The target is a copper-binding protein from Weissella.

Target sequence: MANFKVTMQLDDLSCPSCMIKIQKALTGQPGLSKLNVLFNASKIKLVLDDTANNIENIQNILNHLGYPVQKVTVKE

Starting minibinder sequence: SIAAKIARLRELRDQVKAAKTLAEKERIAIKAFGISDFLYEYLDTEGGAMSDSNPDYRATKNIVLEILDILAAAEASG

Here is the predicted structure of the unmutated complex.
Amino acid sequence: MANFKVTMQLDDLSCPSCMIKIQKALTGQPGLSKLNVLFNASKIKLVLDDTANNIENIQNILNHLGYPVQKVTVKE
Amino acid sequence: SIAAKIARLRELRDQVKAAKTLAEKERIAIKAFGISDFLYEYLDTEGGAMSDSNPDYRATKNIVLEILDILAAAEASG
Repeated sequence: MANFKVTMQLDDLSCPSCMIKIQKALTGQPGLSKLNVLFNASKIKLVLDDTANNIENIQNILNHLGYPVQKVTVKE
Repeated sequence: SIAAKIARLRELRDQVKAAKTLAEKERIAIKAFGISDFLYEYLDTEGGAMSDSNPDYRATKNIVLEILDILAAAEASG
């Protein structure tokens, strides 16, 4: 079992409704924990269990919502 | 202090609840998110852990989620 700290940098978030959409979409996903959306920094921080989910799926979800991911940082 | 920042976050949550328009609620929420961003970065690097066993993390997260719930309800009504 591996838990990875993931930080995703987004384009600037313009209003709090973006946080609501992101929070709701990712909260329902398996294998994500410690999910925090940093509004002023336009970052998402989470812990990923890579046996239950993956970075590509998370990026696809965010892209479909209209929040393209500019950079992903992964640390164990 | 971290306790002072969390107390301020609670005050701002109460102000979000009391505000009469979505625009005012959002303006106040943005102030709160400046504080919560700081708290999250602190807890990630120095402050004991971003874990539900950490009461400072738990309090910060719960307040942020409560503010988001208030905003979502206001958007649905407006």

All structures and outcomes here are computed, so the rankings reflect predicted interfaces and not measured affinities.

The first candidate swaps the binder's Ile30 to Tyr, Phe33 to Met and Ala72 to Arg, and ranks worse than the starting design. Originally, Ile30 and Phe33 in helix 2 cover target Pro16 and Phe39, Phe33 also meets target Met19, and Ala72 in helix 3 rests against target Ile20. The new pose is too uncertain to interpret, though reshaping so much of a hydrophobic patch may spoil its fit.

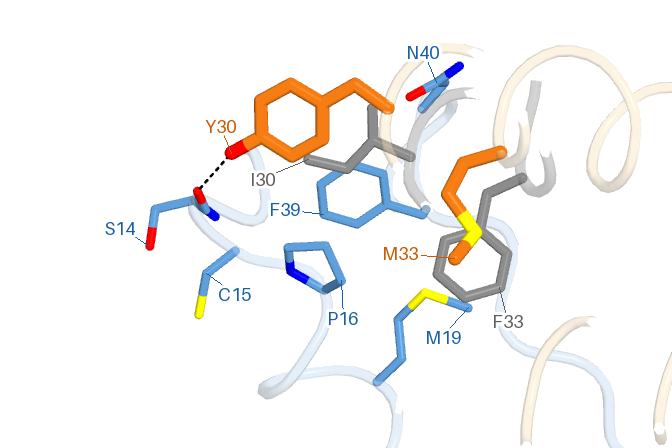
Ile30 to Tyr and Phe33 to Met near target Pro16, Met19 and Phe39, with old side chains gray, new ones orange and target residues blue. Dashes in these pictures mark polar contacts in a single prediction; the text counts only contacts that most of the models share.

Swapping Tyr40 to His, Glu41 to Met and Lys61 to Tyr leaves the prediction about level. His40 keeps tyrosine's hydrogen bond to target Asn36, but uncharged Met41 gives up the salt bridges to target Lys43 and Lys45. In helix 3, Tyr61 gains packing on target Leu35 and Asn36 and a hydrogen bond to the backbone of the former. Gains and losses may cancel.

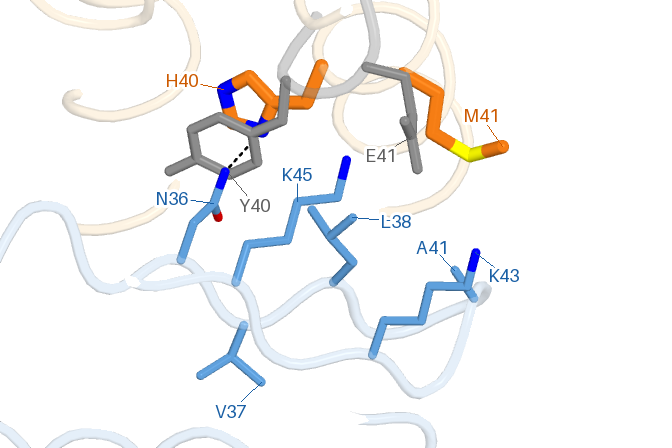
Tyr40 to His and Glu41 to Met beside target Asn36, Leu38, Lys43 and Lys45.

With Tyr42 to Trp in helix 2 and Thr60 to Val in helix 3, the ranking is essentially unchanged. Neither position holds a lasting contact with the target before or after, so the added hydrophobicity has no partner there.

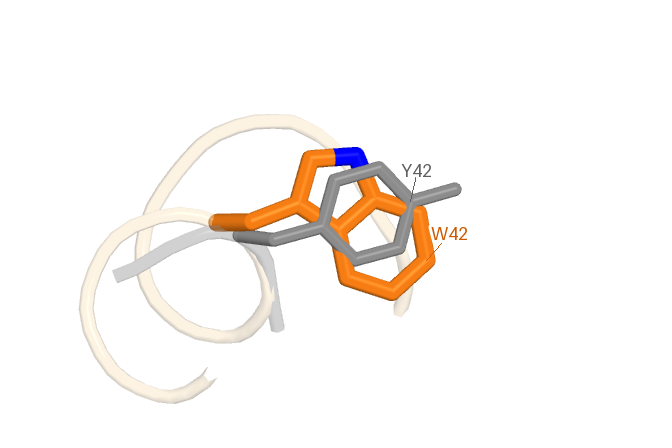
Tyr42 to Trp, with no target residue near enough to draw.

Lys17 to Arg in helix 1 and Ile63 to Thr in helix 3 likewise give a tie. Both positions stay clear of the interface, and the starting sequence remains the best design so far.

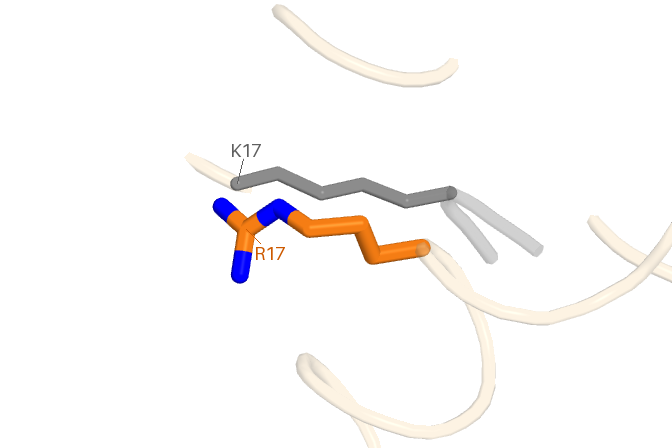
Lys17 to Arg, with no target residue within drawing range.

A candidate with Ala7 to Arg and Tyr57 to Glu comes out ahead in the prediction. Position 7, in helix 1, does not engage the target. In helix 3, Glu57 loses the ring's packing on target Asn36 but still hydrogen-bonds to it, and adds a salt bridge to target Lys34. Binder Lys61 also gains a hydrogen bond to the backbone of target Leu35. The charge pairing is a plausible cause, though it is not isolated. Both swaps are carried forward.

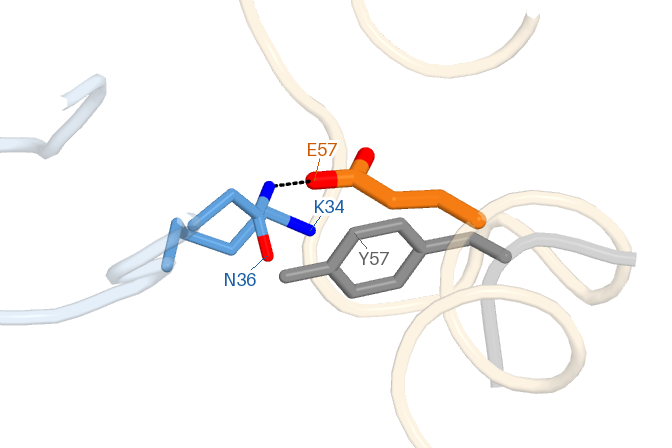
Tyr57 to Glu next to target Lys34 and Asn36.

Changing Ile30 to Ser and Tyr40 to Asn produces a far poorer predicted binder than this new best design. Ser30 only grazes target Phe39, against which isoleucine packed, and Asn40 keeps target Leu38 but loses target Asn36. The hydrogen bonds from binder Glu57 and Lys61 also disappear. Small polar side chains probably cover these surfaces too thinly.

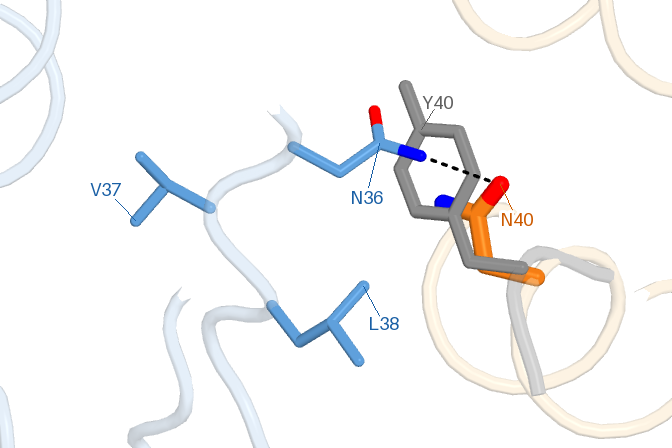
Tyr40 to Asn alongside target Asn36, Val37 and Leu38.

The pair Ile30 to Leu and Leu65 to His ranks worse. Leu30 still lies against target Phe39, while position 65 in helix 3 trades packing on target Gln23 for a hydrogen bond. That bond may not repay the lost nonpolar contact, or leucine's different branching may fit less well at position 30.

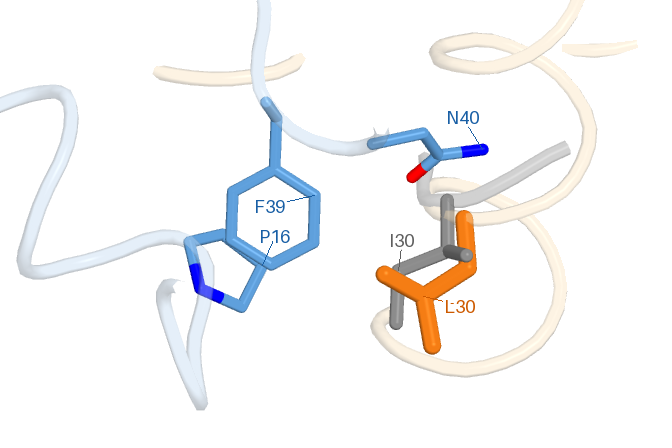
Ile30 to Leu near target Pro16, Phe39 and Asn40.

In the loop between helices 2 and 3, Gly48 to Gln and Met50 to Trp make no appreciable difference to the ranking. Gln48 finds no stable partner. Trp50 retains methionine's contact with target Lys5 and spreads onto target Lys34 and Val47, so broader contact need not improve the prediction.

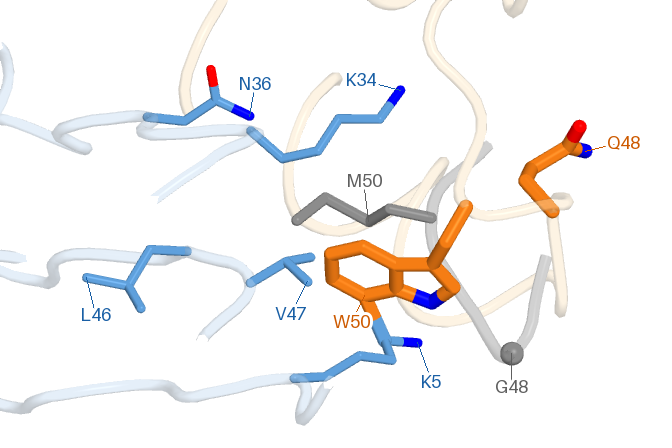
Met50 to Trp and Gly48 to Gln near target Lys5, Lys34 and Val47.

Swapping Ser51 to Asp and returning Glu57 to Tyr puts the candidate behind in the prediction. Asp51 forms a salt bridge with target Lys34, which the loop serine only brushed, while Tyr57 gives up its own bridge and again packs on target Asn36. Binder Lys61 loses its hydrogen bond and binder Leu65 its packing. An acid in the loop apparently cannot stand in for one in helix 3 here.

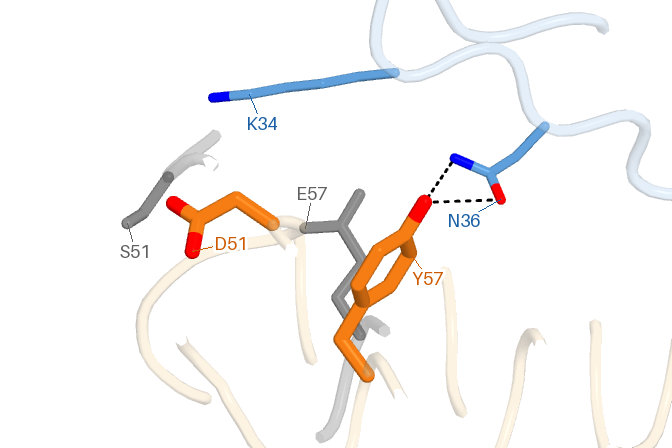
Glu57 to Tyr and Ser51 to Asp beside target Lys34 and Asn36.

Ala49 to Ile, Leu65 to Arg and Glu75 to Gln together make a poorer predicted binder. Position 49 stays off the target, and position 75, late in helix 3, skims target Ser17 and Ile20 as before. Arg65 abandons target Gln23, and binder Glu57 and Lys61 lose their hydrogen bonds. As with histidine earlier, this suggests that leucine's nonpolar packing helps seat helix 3.

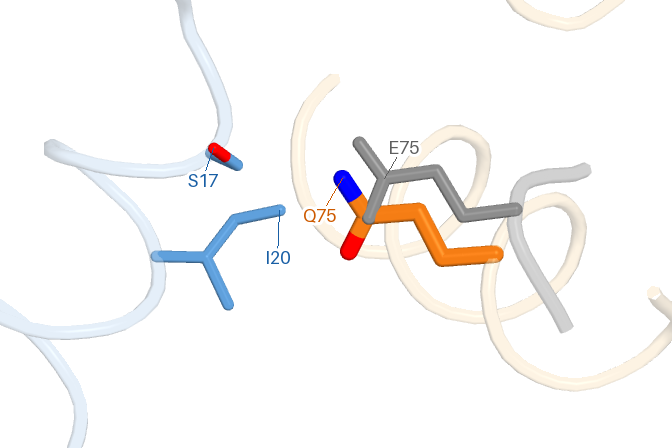
Glu75 to Gln near target Ser17 and Ile20.

The candidate with Tyr40 to Leu and Met50 to Ala ranks better. Leu40 packs against target Asn36 and Leu38 just as tyrosine did, Ala50 lets go of target Lys5, and binder Glu57 loses its hydrogen bond to target Asn36. The contacts do not explain the gain, although smaller side chains might ease crowding. Both swaps join the best design so far.

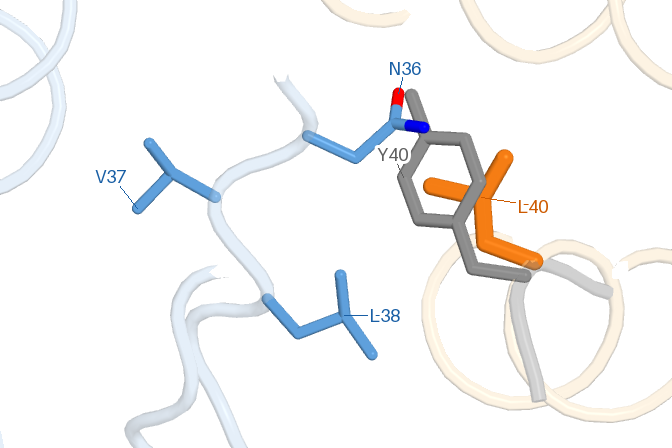
Tyr40 to Leu beside target Asn36, Val37 and Leu38.

Adding Ala49 to Tyr, Lys61 to Thr and Val64 to Asn yields a better predicted binder. Thr61 replaces lysine's hydrogen bond to the backbone of target Leu35 with one to target Asn36, against which it also packs. Tyr49 and Asn64, like their predecessors, touch the target only lightly. Binder Ala50 now settles onto target Asn3, Phe4 and Val47, while binder Leu68 leaves target Ile20. A better-seated loop may account for the gain, but no single swap can be credited. All three are kept.

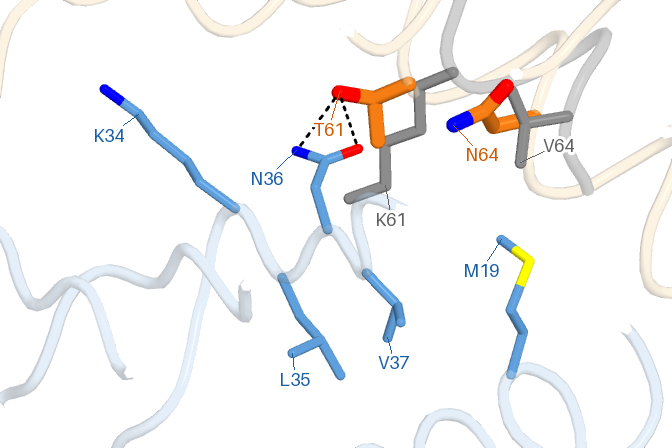
Lys61 to Thr and Val64 to Asn near target Met19, Leu35, Asn36 and Val37.

Reverting Leu40 to Tyr along with Asp69 to Ala ranks far worse. Position 69, in helix 3, has no target partner in either form. Tyr40 keeps leucine's packing and adds a hydrogen bond to target Asn36, yet binder Ala50 lifts off target Asn3, Phe4 and Val47. The larger ring may keep the loop from settling.

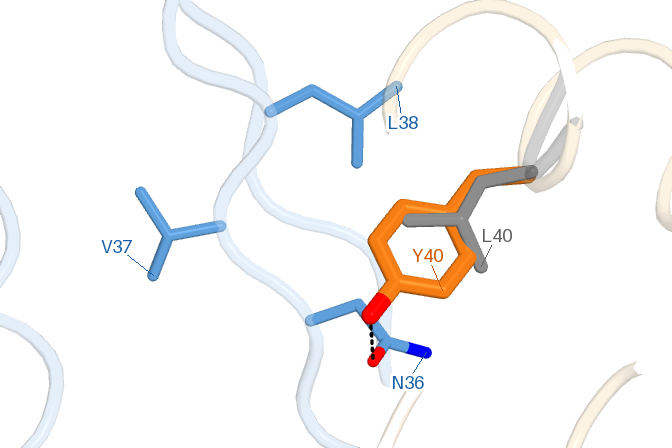
Leu40 to Tyr against target Asn36, Val37 and Leu38.

A candidate combining Asp44 to Ala, Ala72 to Thr and Glu75 to Lys falls far behind in the prediction. Ala44, in helix 2, cannot keep aspartate's salt bridges to target Lys5 and Lys45. Thr72 has only slight contact with target Ile20, and Lys75 packs on target Ser17 where glutamate hydrogen-bonded to it. Binder Ala50 again loses packing. Removing an acid between two lysines is a likely cost, though the other swaps may contribute.

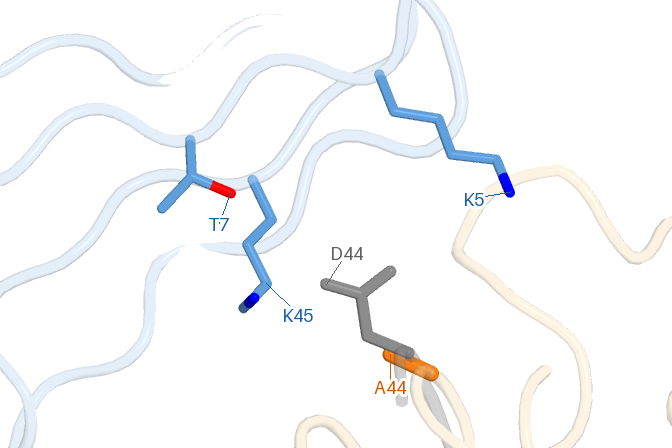
Asp44 to Ala facing target Lys5, Thr7 and Lys45.

Ile28 to Leu, Leu40 to Tyr and Ser51 to Asp give a much poorer predicted binder. Position 28, in helix 2, lies outside the interface. Tyr40 hydrogen-bonds to target Asn36, Asp51 bonds through its backbone to target Lys34, and binder Glu57 gains a salt bridge to that lysine. These apparently fail to offset binder Ala50 leaving target Asn3 and Phe4 and binder Asp52 losing its backbone bond to target Lys34.

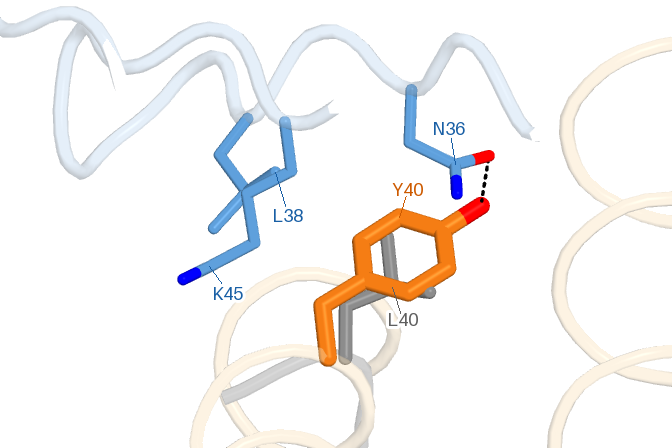
Leu40 to Tyr near target Asn36, Leu38 and Lys45.

When Lys17 to Arg accompanies Leu40 to Tyr and Ser51 to Asp, the ranking again drops sharply. Arg17 stays away from the target, Asp51 only brushes target Lys34, and Tyr40 bonds to target Asn36. Binder Ala50 loses the same packing, and binder Gly48 its backbone hydrogen bond to target Lys5. Tyr40 is common to all three reversion candidates, making it the likeliest cause of the loop's disturbance.

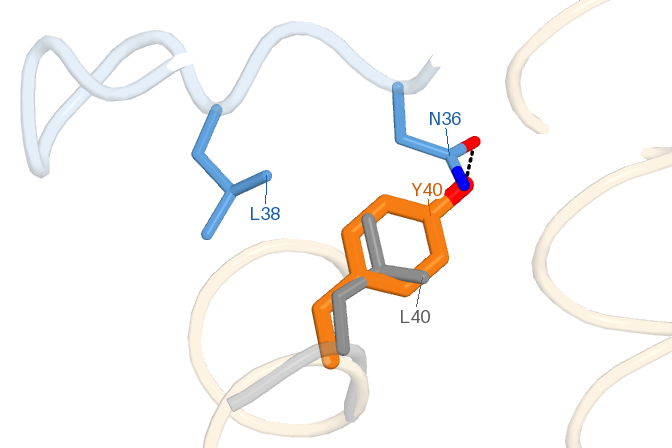
Leu40 to Tyr beside target Asn36 and Leu38.

With Ile30 to Arg, Asp37 to Glu and Glu75 to Gln, the candidate ranks far worse. Arg30 still touches target Pro16 and Phe39, but brings a charge to a nonpolar patch. Glu37, in helix 2, preserves aspartate's hydrogen bonds to the backbone of target Phe39, Asn40 and Ala41, while Gln75 loses the bond to target Ser17. Binder Phe33 leaves target Pro16, and binder Gly48 and Ala50 lose backbone bonds. The longer side chains may keep their contacts by displacing their neighbours.

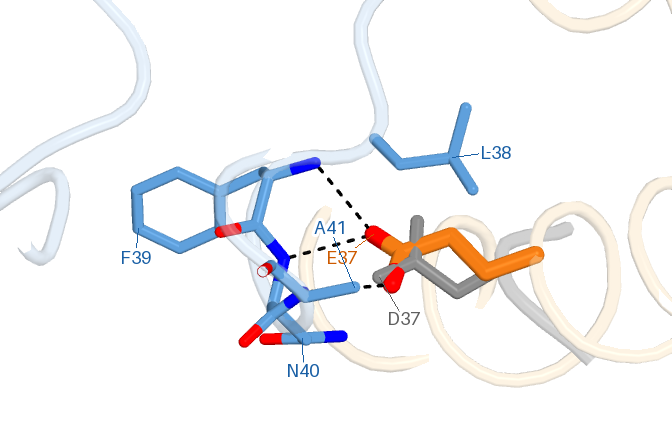
Asp37 to Glu beside target Leu38, Phe39, Asn40 and Ala41.

The best design overall carries Ala7 to Arg, Tyr40 to Leu, Ala49 to Tyr, Met50 to Ala, Tyr57 to Glu, Lys61 to Thr and Val64 to Asn. It ranks far better than the start, and its interface is confidently predicted.

Final sequence: SIAAKIRRLRELRDQVKAAKTLAEKERIAIKAFGISDFLLEYLDTEGGYASDSNPDERATTNINLEILDILAAAEASG

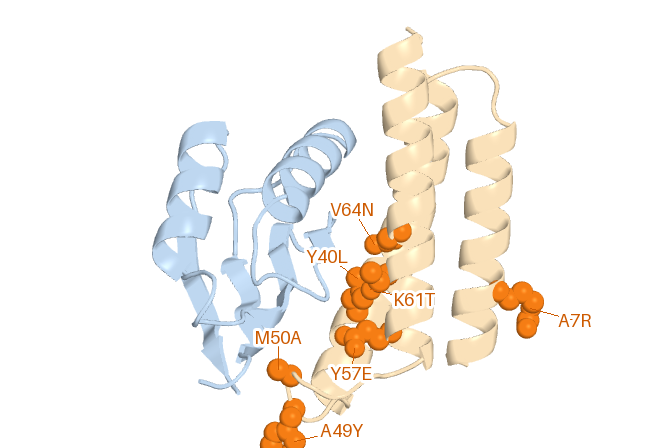
The final complex, with the target pale blue, the binder pale orange and side chains that differ from the start as orange spheres.

The predictions favor a binder that covers target Pro16, Met19 and Phe39 with nonpolar side chains, here Ile30 and Phe33. On helix 3 they favor Leu65, Leu68 and a small Ala72 along target Gln23, Met19 and Ile20. Acids suit the polar sites: binder Asp37 for the backbone of target residues 39 to 41, Glu41 and Asp44 for target Lys43, Lys45 and Lys5, and Glu75 for target Ser17, although Glu41 is replaced in one tied candidate. Binder Glu57 accompanies an early gain, but its contacts do not persist.

Around target Asn36 and Leu38, the predictions prefer a medium-sized hydrophobic residue at binder position 40 and a short hydrogen-bonding one at 61. These go with a close-lying loop, in which Ala50 packs on the target and the backbone bonds to target Lys5 and Lys34. Since every swap is tested in combination, the cautions are inferences: avoid replacing Ile30, putting polar residues at 65, removing the acid at 44, or restoring tyrosine at 40 once the loop is seated.